Engineer: The target is DNA polymerase III subunit chi from Alphaproteobacteria.

Target sequence: MTDISFYHLIKRSLEHVLPKLLEKTLEAGGRAVIFASSEERVKEIDDLLWTYNPNSWLPHGTSKDGFTAEQPVWITCENDNANDASYLFLIDGIRLEQINGYKRIFDLFDGHDENAVIDARTRWTFYKEKGVQPTYWQEDENGKWAKAQ

Starting minibinder: MKIKIYRISKRKYDKIIKKHSKRGKMRRVAENILMFSVELDGKILLAIYDIKEGKYYAAIIDLN

Predicted structure:
């Protein structure tokens, strides 16, 4: 059964949250794919994963690197599971058309953007109508992720 | 001790070396194998170039 989690980003930005979730995914032995809205966004996320922590290395690739099937983390704007990942990260308001084939789906959206919040609610409703019960996460006062609905 | 090895592009190999050039060391560990190593917070990051096959790899060794 696919687990879908929505992350309402207010205190911590995408640039803070995404690398940490990817670290946890790799620690759990998972493989991840990130759907980004454009080649420019792919490059921005690629650069982010190089720079977010100077004392770490997070293995990842993009179309510029090749060897797609060998990458534990893949970043694409083609919206395809090219590296056979079980963990899917949706950014930039991307709607997933087919939910089958993933163990976990993370929908990360900007909580400061009213249109992004409205669009996320639409995606939430879409997944519920497909028979999936998404989990909704928001940071509490202490910066800990708490289930909100 | 845990070791994970990943095939990487030349682009990523060069970036690892550039990022850690001040602290890392490059060694020829075999006739056709170059290895760059750097210690990162209790782990060793390796970037490996197999000259004969023209292939690049990275590995993490967890010392803890």
């Amino acid at each position: 059964m696919t687990d879908i989690s929505f992350y309402h980003l207010i205190k911590r930005s995408l640039e803070h949250v995404l690398p940490k979730l990817l670290e946890k995914t790799l620690e759990a032995g998972g493989r991840a794919v990130i759907f980004a809205s454009s080649e420019e966004r792919v490059k921005e996320i690629d650069d982010l994963l190089w720079t977010y922590n100077p004392n770490s290395w997070l293995p990842h690739g993009t179309s510029k690197d090749g060897f797609t099937a060998e990458q534990p983390v893949w970043i694409t704007c083609e919206n395809d599971n090219a590296n056979d990942a079980s963990y899917l990260f949706l950014i930039d308001g991307i709607r997933l058309e087919q939910i089958n084939g993933y163990k976990r789906i993370f929908d990360l959206f900007d909580g400061h953007d009213e249109n992004a919040v409205i669009d996320a609610r639409t995606r939430w409703t879409f997944y519920k109508e497909k028979g999936v019960q998404p989990t909704y996460w928001q940071e509490d006062e202490n910066g800990k992720w708490a289930k909100a609905q | 001790m845990k070791i994970k090895i990943y095939r990487i592009s030349k682009r990523k190999y060069d970036k690892i070396i550039k990022k850690h050039s001040k602290r890392g060391k490059m060694r020829r560990v075999a006739e056709n194998i170059l290895m760059f190593s750097v210690e990162l917070d209790g782990k060793i990051l390796l970037a490996i170039y197999d000259i004969k096959e023209g292939k690049y790899y990275a590995a993490i060794i967890d010392l803890n």

Analyst: All the structures and binding outcomes here are computed, not measured.

Engineer: The first mutant changes binder Tyr6 to Lys and Arg23 to Lys. Tyr6, on strand 1, lies against the target's Trp57, Pro59 and Pro72, while Arg23, on helix 1, grazes target Asn55. How does it fare?

Analyst: It ranks far lower than the starting design, which remains the baseline. The model cannot place it reliably, so its contacts are unknown. Losing an aromatic ring beside a tryptophan and prolines seems the likelier cause, but the two replacements are not separated.

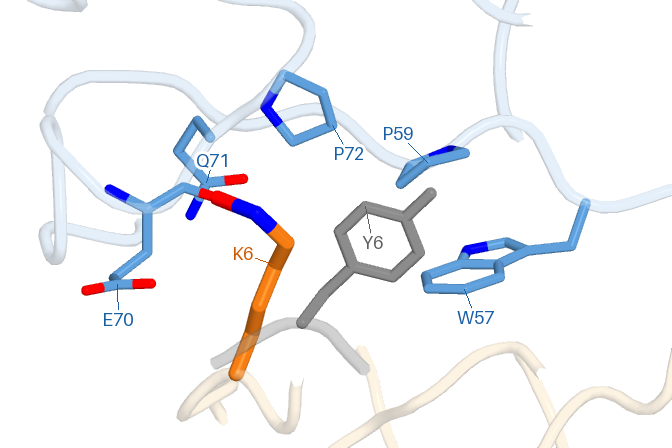
Binder Tyr6 to Lys, with the old side chain gray, the new one orange, and target Trp57, Pro59, Glu70, Gln71 and Pro72 blue. These views use one predicted model apiece and draw its polar contacts as dashes; the text follows the consensus of the predictions, so the two can differ.

Engineer: Binder Leu40, on strand 3, rests on the target's loop residues Asn55 and Ser56. What does Leu40 to Phe do?

Analyst: That mutant scores below the baseline, with no dependable bound structure. The loop may suit leucine's particular shape better than a flat ring.

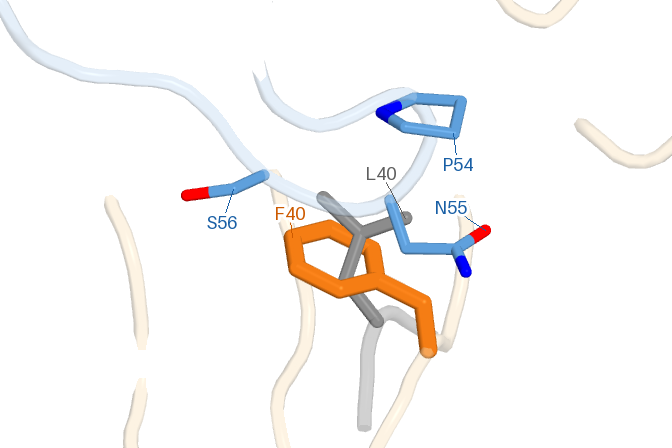
Binder Leu40 to Phe, beside target Pro54, Asn55 and Ser56.

Engineer: And Leu40 to Met, at the same contact with target Asn55 and Ser56?

Analyst: It is less likely to bind, by the model, and its placement is uncertain. Methionine is hydrophobic and similar in size, but unbranched and more flexible, so hydrophobicity alone seems insufficient.

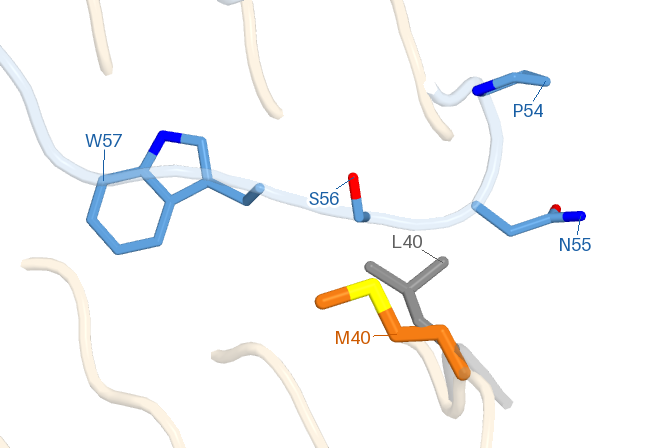
Binder Leu40 to Met, with target Pro54, Asn55, Ser56 and Trp57.

Engineer: On helix 1, binder Arg11 forms salt bridges with target Asp46 and Asp65. What about Arg11 to Glu?

Analyst: It ranks lower. No trustworthy complex emerges, but the replacement would put a negative charge beside those aspartates, probably turning attraction into repulsion.

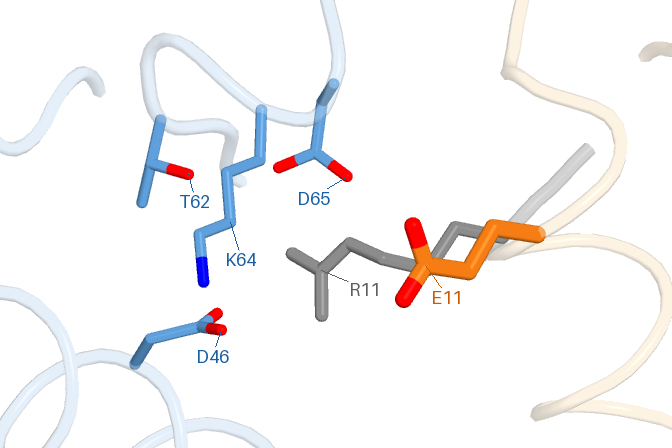
Binder Arg11 to Glu, near target Asp46, Thr62, Lys64 and Asp65.

Engineer: A turn along that helix, Lys15 leans on target Trp50. How does Lys15 to Val compare?

Analyst: It is expected to be a weaker binder, and the model leaves its position unresolved. Lysine's long hydrocarbon stem can lie across an indole ring that valine may not reach. Valine is also less comfortable in a helix.

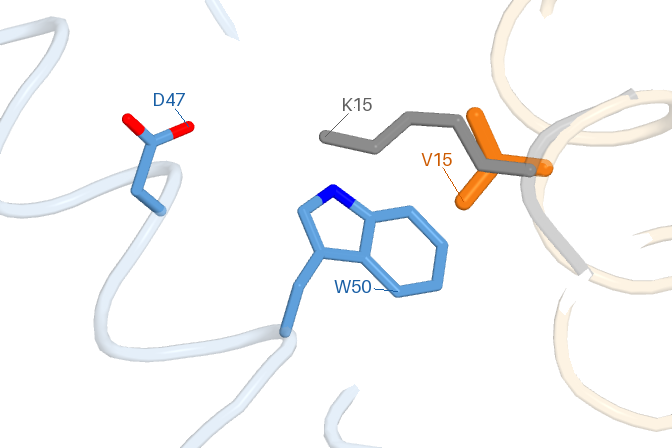
Binder Lys15 to Val, with target Asp47 and Trp50.

Engineer: Binder Ala58, on strand 5, sits against target Trp57. What happens with Ala58 to Val?

Analyst: The mutant scores below the baseline and gives no reliable contacts to inspect. There may be little room for more than a methyl group this close to the tryptophan.

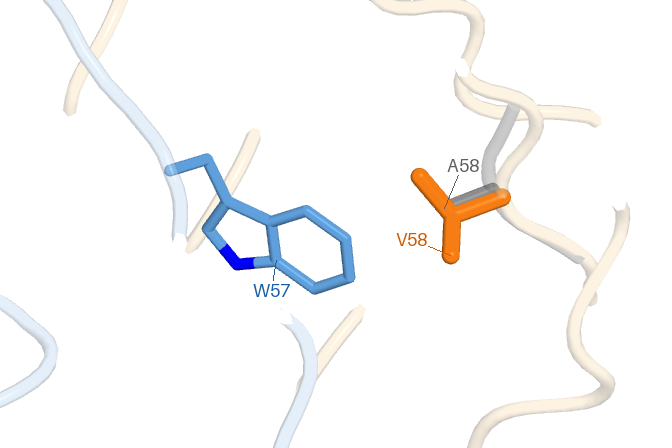
Binder Ala58 to Val, next to target Trp57.

Engineer: Back at the binder leucine that meets target Asn55 and Ser56, what does Leu40 to Trp give?

Analyst: It ranks lower, without a convincing docked arrangement. As with phenylalanine, a large rigid ring probably cannot reproduce leucine's fit.

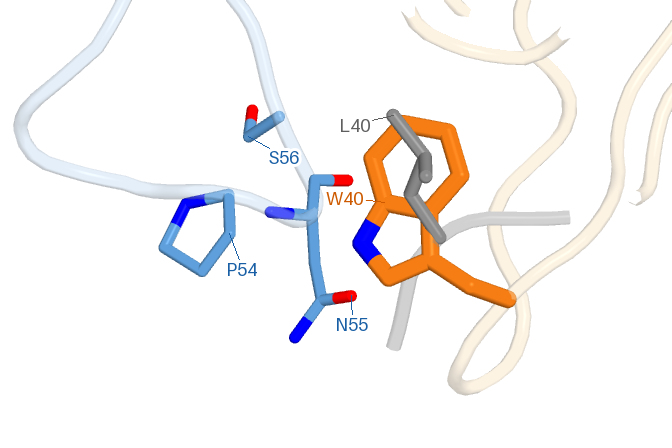
Binder Leu40 to Trp, alongside target Pro54, Asn55 and Ser56.

Engineer: The next mutant combines Arg7 to Tyr with Ser9 to Pro. Binder Arg7, on strand 1, contacts target Phe67 and Glu70, and its backbone hydrogen-bonds to target Gln71. Ser9, in the following loop, touches and hydrogen-bonds to target Asp65.

Analyst: By the model, this mutant is less likely to bind, and its geometry is uncertain. Proline may distort the loop, or the loss of positive charge near target Glu70 may matter. Neither replacement can be singled out.

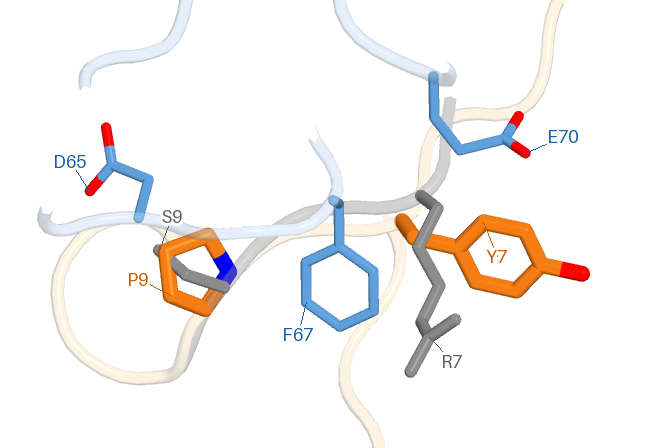
Binder Arg7 to Tyr and Ser9 to Pro, with target Asp65, Phe67 and Glu70.

Engineer: What about Ser9 to His alone, where the serine hydrogen-bonds to target Asp65?

Analyst: It scores about level with the baseline and is not kept. The histidine rests against target Asp65 and Phe67 without that hydrogen bond. Binder Arg7 also loses its backbone bond to target Gln71, and binder Arg11 its salt bridge to target Asp46. The added packing may offset these losses.

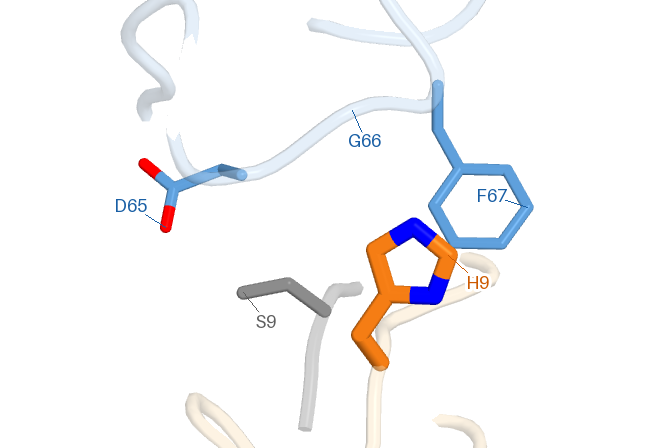
Binder Ser9 to His, beside target Asp65, Gly66 and Phe67.

Engineer: Leu40 to Gln puts a polar side chain where the binder touches target Asn55 and Ser56. What is the result?

Analyst: It ranks lower, again with no reliable placement. Aromatic, flexible hydrophobic and polar replacements all fall short here, which suggests that leucine's compact, branched shape matters.

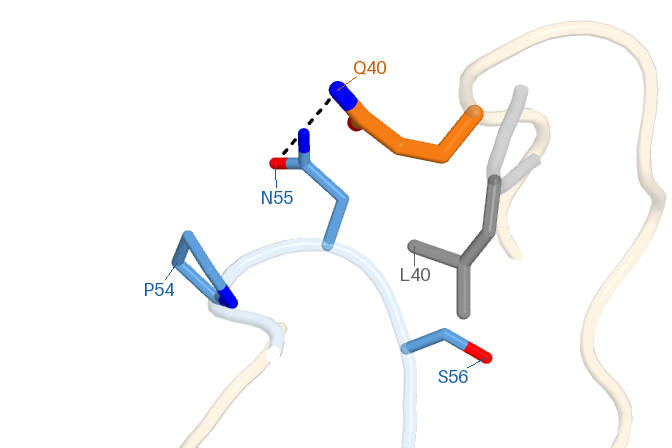
Binder Leu40 to Gln, near target Pro54, Asn55 and Ser56.

Engineer: Binder Ile60, on strand 5, presses against target Trp57. How does Ile60 to Leu do?

Analyst: It scores far above the starting design and becomes the baseline. Yet Leu60 only brushes target Ser56 and Trp57. Binder Arg7 loses its backbone bond to target Gln71, and binder Lys19 its contact with target Pro54. The contacts do not explain the gain, though moving the branch point away from the backbone might ease the fit around the tryptophan.

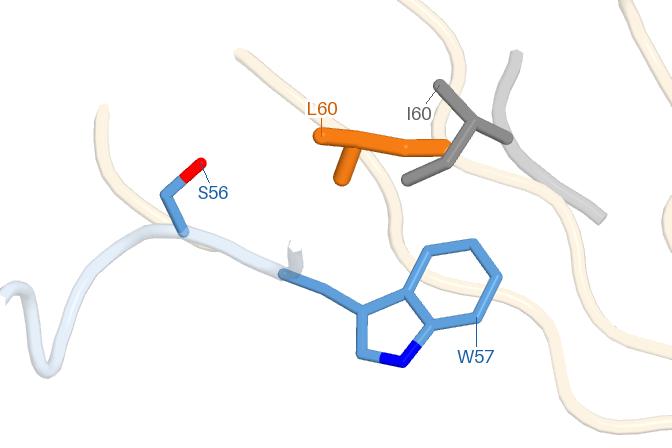
Binder Ile60 to Leu, with target Ser56 and Trp57.

Engineer: On that baseline, take Lys12 to Gln and Arg23 to Gln, both in helix 1. Lys12 forms salt bridges with target Asp46 and Asp65, lies against target Trp50 and Asp65, and hydrogen-bonds to target His60, including its backbone. Arg23 now has no consistent contact.

Analyst: This mutant is expected to be a much stronger binder, and both replacements join Leu60 in the baseline. Gln12 gives up the salt bridges but still touches target Asp65 and bonds to the His60 backbone, adding a hydrogen bond to target Gln71. Gln23 just grazes target Asn55.

Elsewhere, binder Arg11 gains packing against target Asp65, and binder Lys19 reaches target Pro54 and bonds to the Asn53 backbone. Binder Arg7 loses a salt bridge to target Glu70. An amide that both donates and accepts hydrogen bonds may suit position 12 better than a charge, but the credit belongs to the pair.

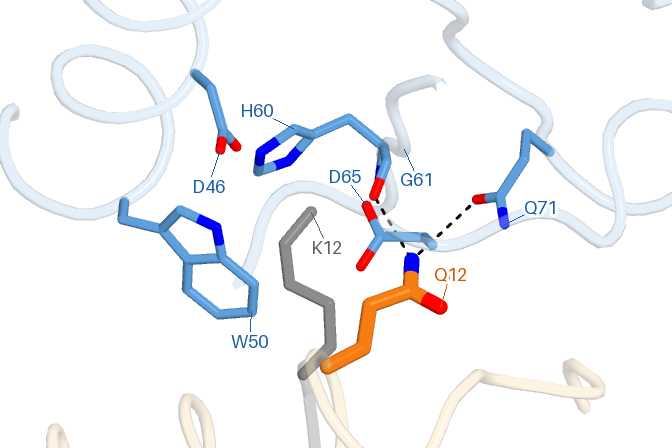
Binder Lys12 to Gln, among target Asp46, Trp50, His60, Asp65 and Gln71.

Engineer: What about Arg11 to Val with Leu45 to Ile? Binder Arg11 pairs with target Asp46 and Asp65 and lies along Lys64 and Asp65. Binder Leu45, on strand 4, contacts target Trp57.

Analyst: It ranks far lower. Val11 scarcely reaches target Asp65, while Ile45 meets target Ser56 and Trp57, and binder Leu40 loses its contact with that serine. Binder Lys15 gains a salt bridge to target Asp46, and binder Asp41 a hydrogen bond to target Asn55. These apparently do not make up for the arginine's salt bridges, although either replacement could contribute.

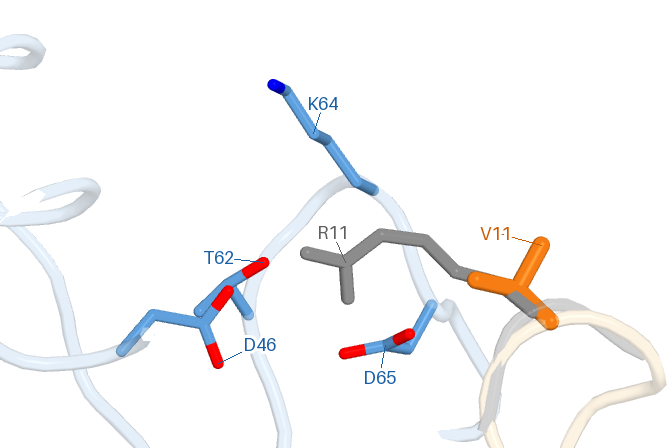
Binder Arg11 to Val, with target Asp46, Thr62, Lys64 and Asp65.

Engineer: And Leu45 to Ile by itself, at that contact with target Trp57?

Analyst: It scores below the baseline. Ile45 again meets target Ser56 and Trp57, while binder Leu40 loses target Ser56 and binder Lys19 stops packing against target Trp50. Branching next to the backbone may shift the neighbouring contacts. The drop is smaller than for the pair, suggesting that Arg11 to Val carries its own cost.

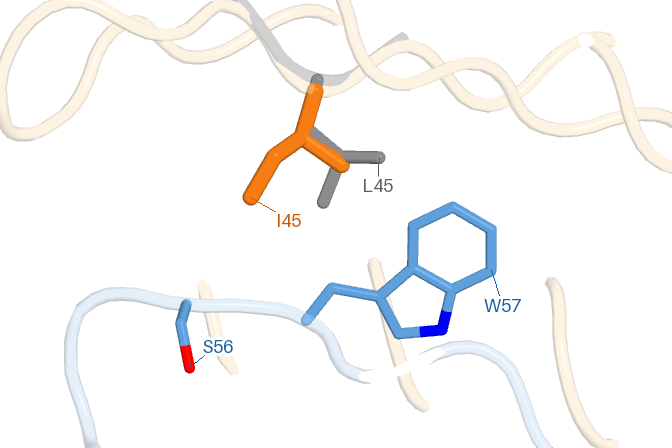
Binder Leu45 to Ile, beside target Ser56 and Trp57.

Engineer: Another mutant has Ser9 to Asn and Ile16 to Val. Binder Ser9 hydrogen-bonds to target Asp65 and touches both it and Phe67. Binder Ile16, on helix 1, contacts target Trp50 and Trp57.

Analyst: The model makes it less likely to bind. Both new residues keep the same neighbours, but Asn9 bonds to the backbone of target Asp65. Binder Arg11 loses its packing against target Lys64 and Asp65, and binder Gln12 its bond to target Gln71. Asparagine may disturb this polar network, or valine may cover the tryptophans less fully.

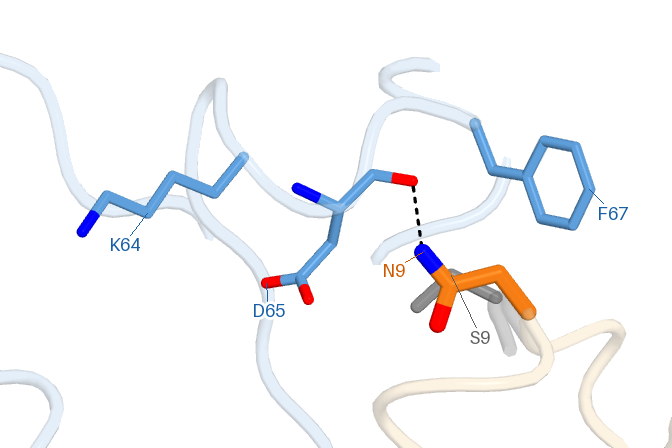
Binder Ser9 to Asn, near target Lys64, Asp65 and Phe67.

Engineer: How about Arg11 to Ala with Ala58 to Leu? The arginine engages target Asp46, Lys64 and Asp65, and the alanine abuts target Trp57.

Analyst: That is expected to be a much weaker binder. Ala11 hardly touches target Asp65, and the salt bridges vanish. Leu58 still contacts target Trp57 and binder Leu60 gains target Pro59, but binder Tyr6 loses the tryptophan. Binder Lys19 no longer rests on target Trp50, and binder His20 loses its bond to the target's Ser56 backbone. Lost charge and crowding both fit the earlier mutants, though their shares are unknown.

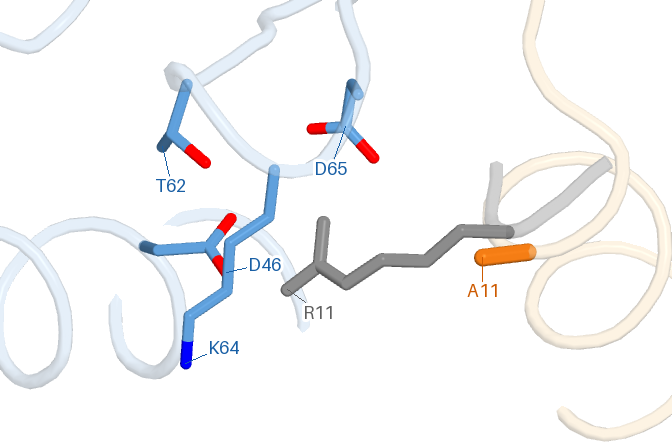
Binder Arg11 to Ala, alongside target Asp46, Thr62, Lys64 and Asp65.

Engineer: Binder Ser21, on helix 1, makes no lasting contact with the target. What does Ser21 to Ala do?

Analyst: It ranks about the same, so the baseline stands. Alanine makes no lasting contact either, and any benefit to the helix does not show.

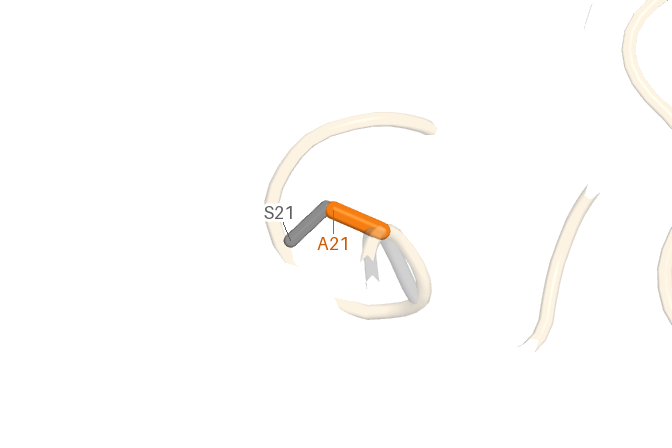
Binder Ser21 to Ala, with no target residue close enough to draw.

Engineer: And Tyr49 to His, on the binder's strand 4, where the tyrosine has no regular target partner?

Analyst: It scores roughly even with the baseline and is not carried forward. Histidine also finds no partner, probably because the position lies outside the interface.

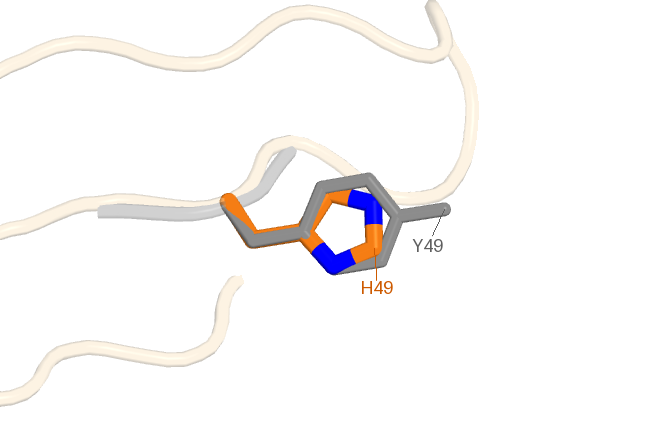
Binder Tyr49 to His, with no target residue in drawing range.

Engineer: What about Tyr6 to Phe, where the binder's ring meets target Trp57, Pro59 and Pro72?

Analyst: It is about as likely to bind, by the model, and tyrosine stays. Phenylalanine keeps the same contacts, suggesting that the ring does the work and the hydroxyl adds little.

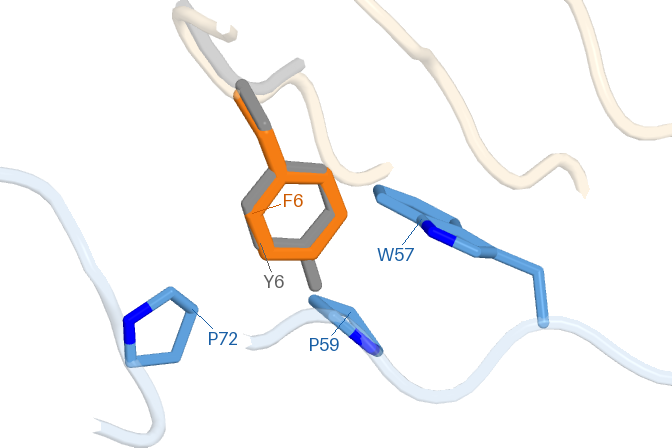
Binder Tyr6 to Phe, with target Trp57, Pro59 and Pro72.

Engineer: Which design is best overall?

Analyst: The one carrying Ile60 to Leu, Lys12 to Gln and Arg23 to Gln. It ranks far higher than the start, and its interface is confidently predicted.

Final sequence: MKIKIYRISKRQYDKIIKKHSKQGKMRRVAENILMFSVELDGKILLAIYDIKEGKYYAALIDLN

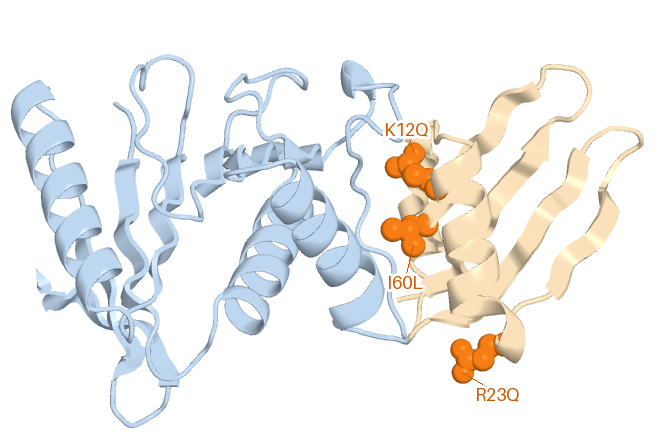
The final complex, with the target pale blue, the binder pale orange, and side chains that differ from the start as orange spheres.

Engineer: What does this target want from a binder?

Analyst: The predictions favor a closely fitted hydrophobic surface around target Trp57. On the binder, that means an aromatic ring at 6, a small alanine at 58, and leucine over isoleucine at 45 and 60, with Ile8 and Ile16 completing the patch. Beside it, binder Leu40 suits target Asn55 and Ser56, and the long side chains of binder Lys15 and Lys19 cover target Trp50.

At the target's acidic Asp46 and Asp65, they favor a positive arginine at binder position 11, with Ser9 and Gln12 supplying hydrogen bonds nearby, although the evidence for Gln12 comes only together with Gln23. They argue against reversing or removing the charge at 11, shortening 15 to valine, enlarging 58, or trading Leu40 for an aromatic, unbranched or polar side chain.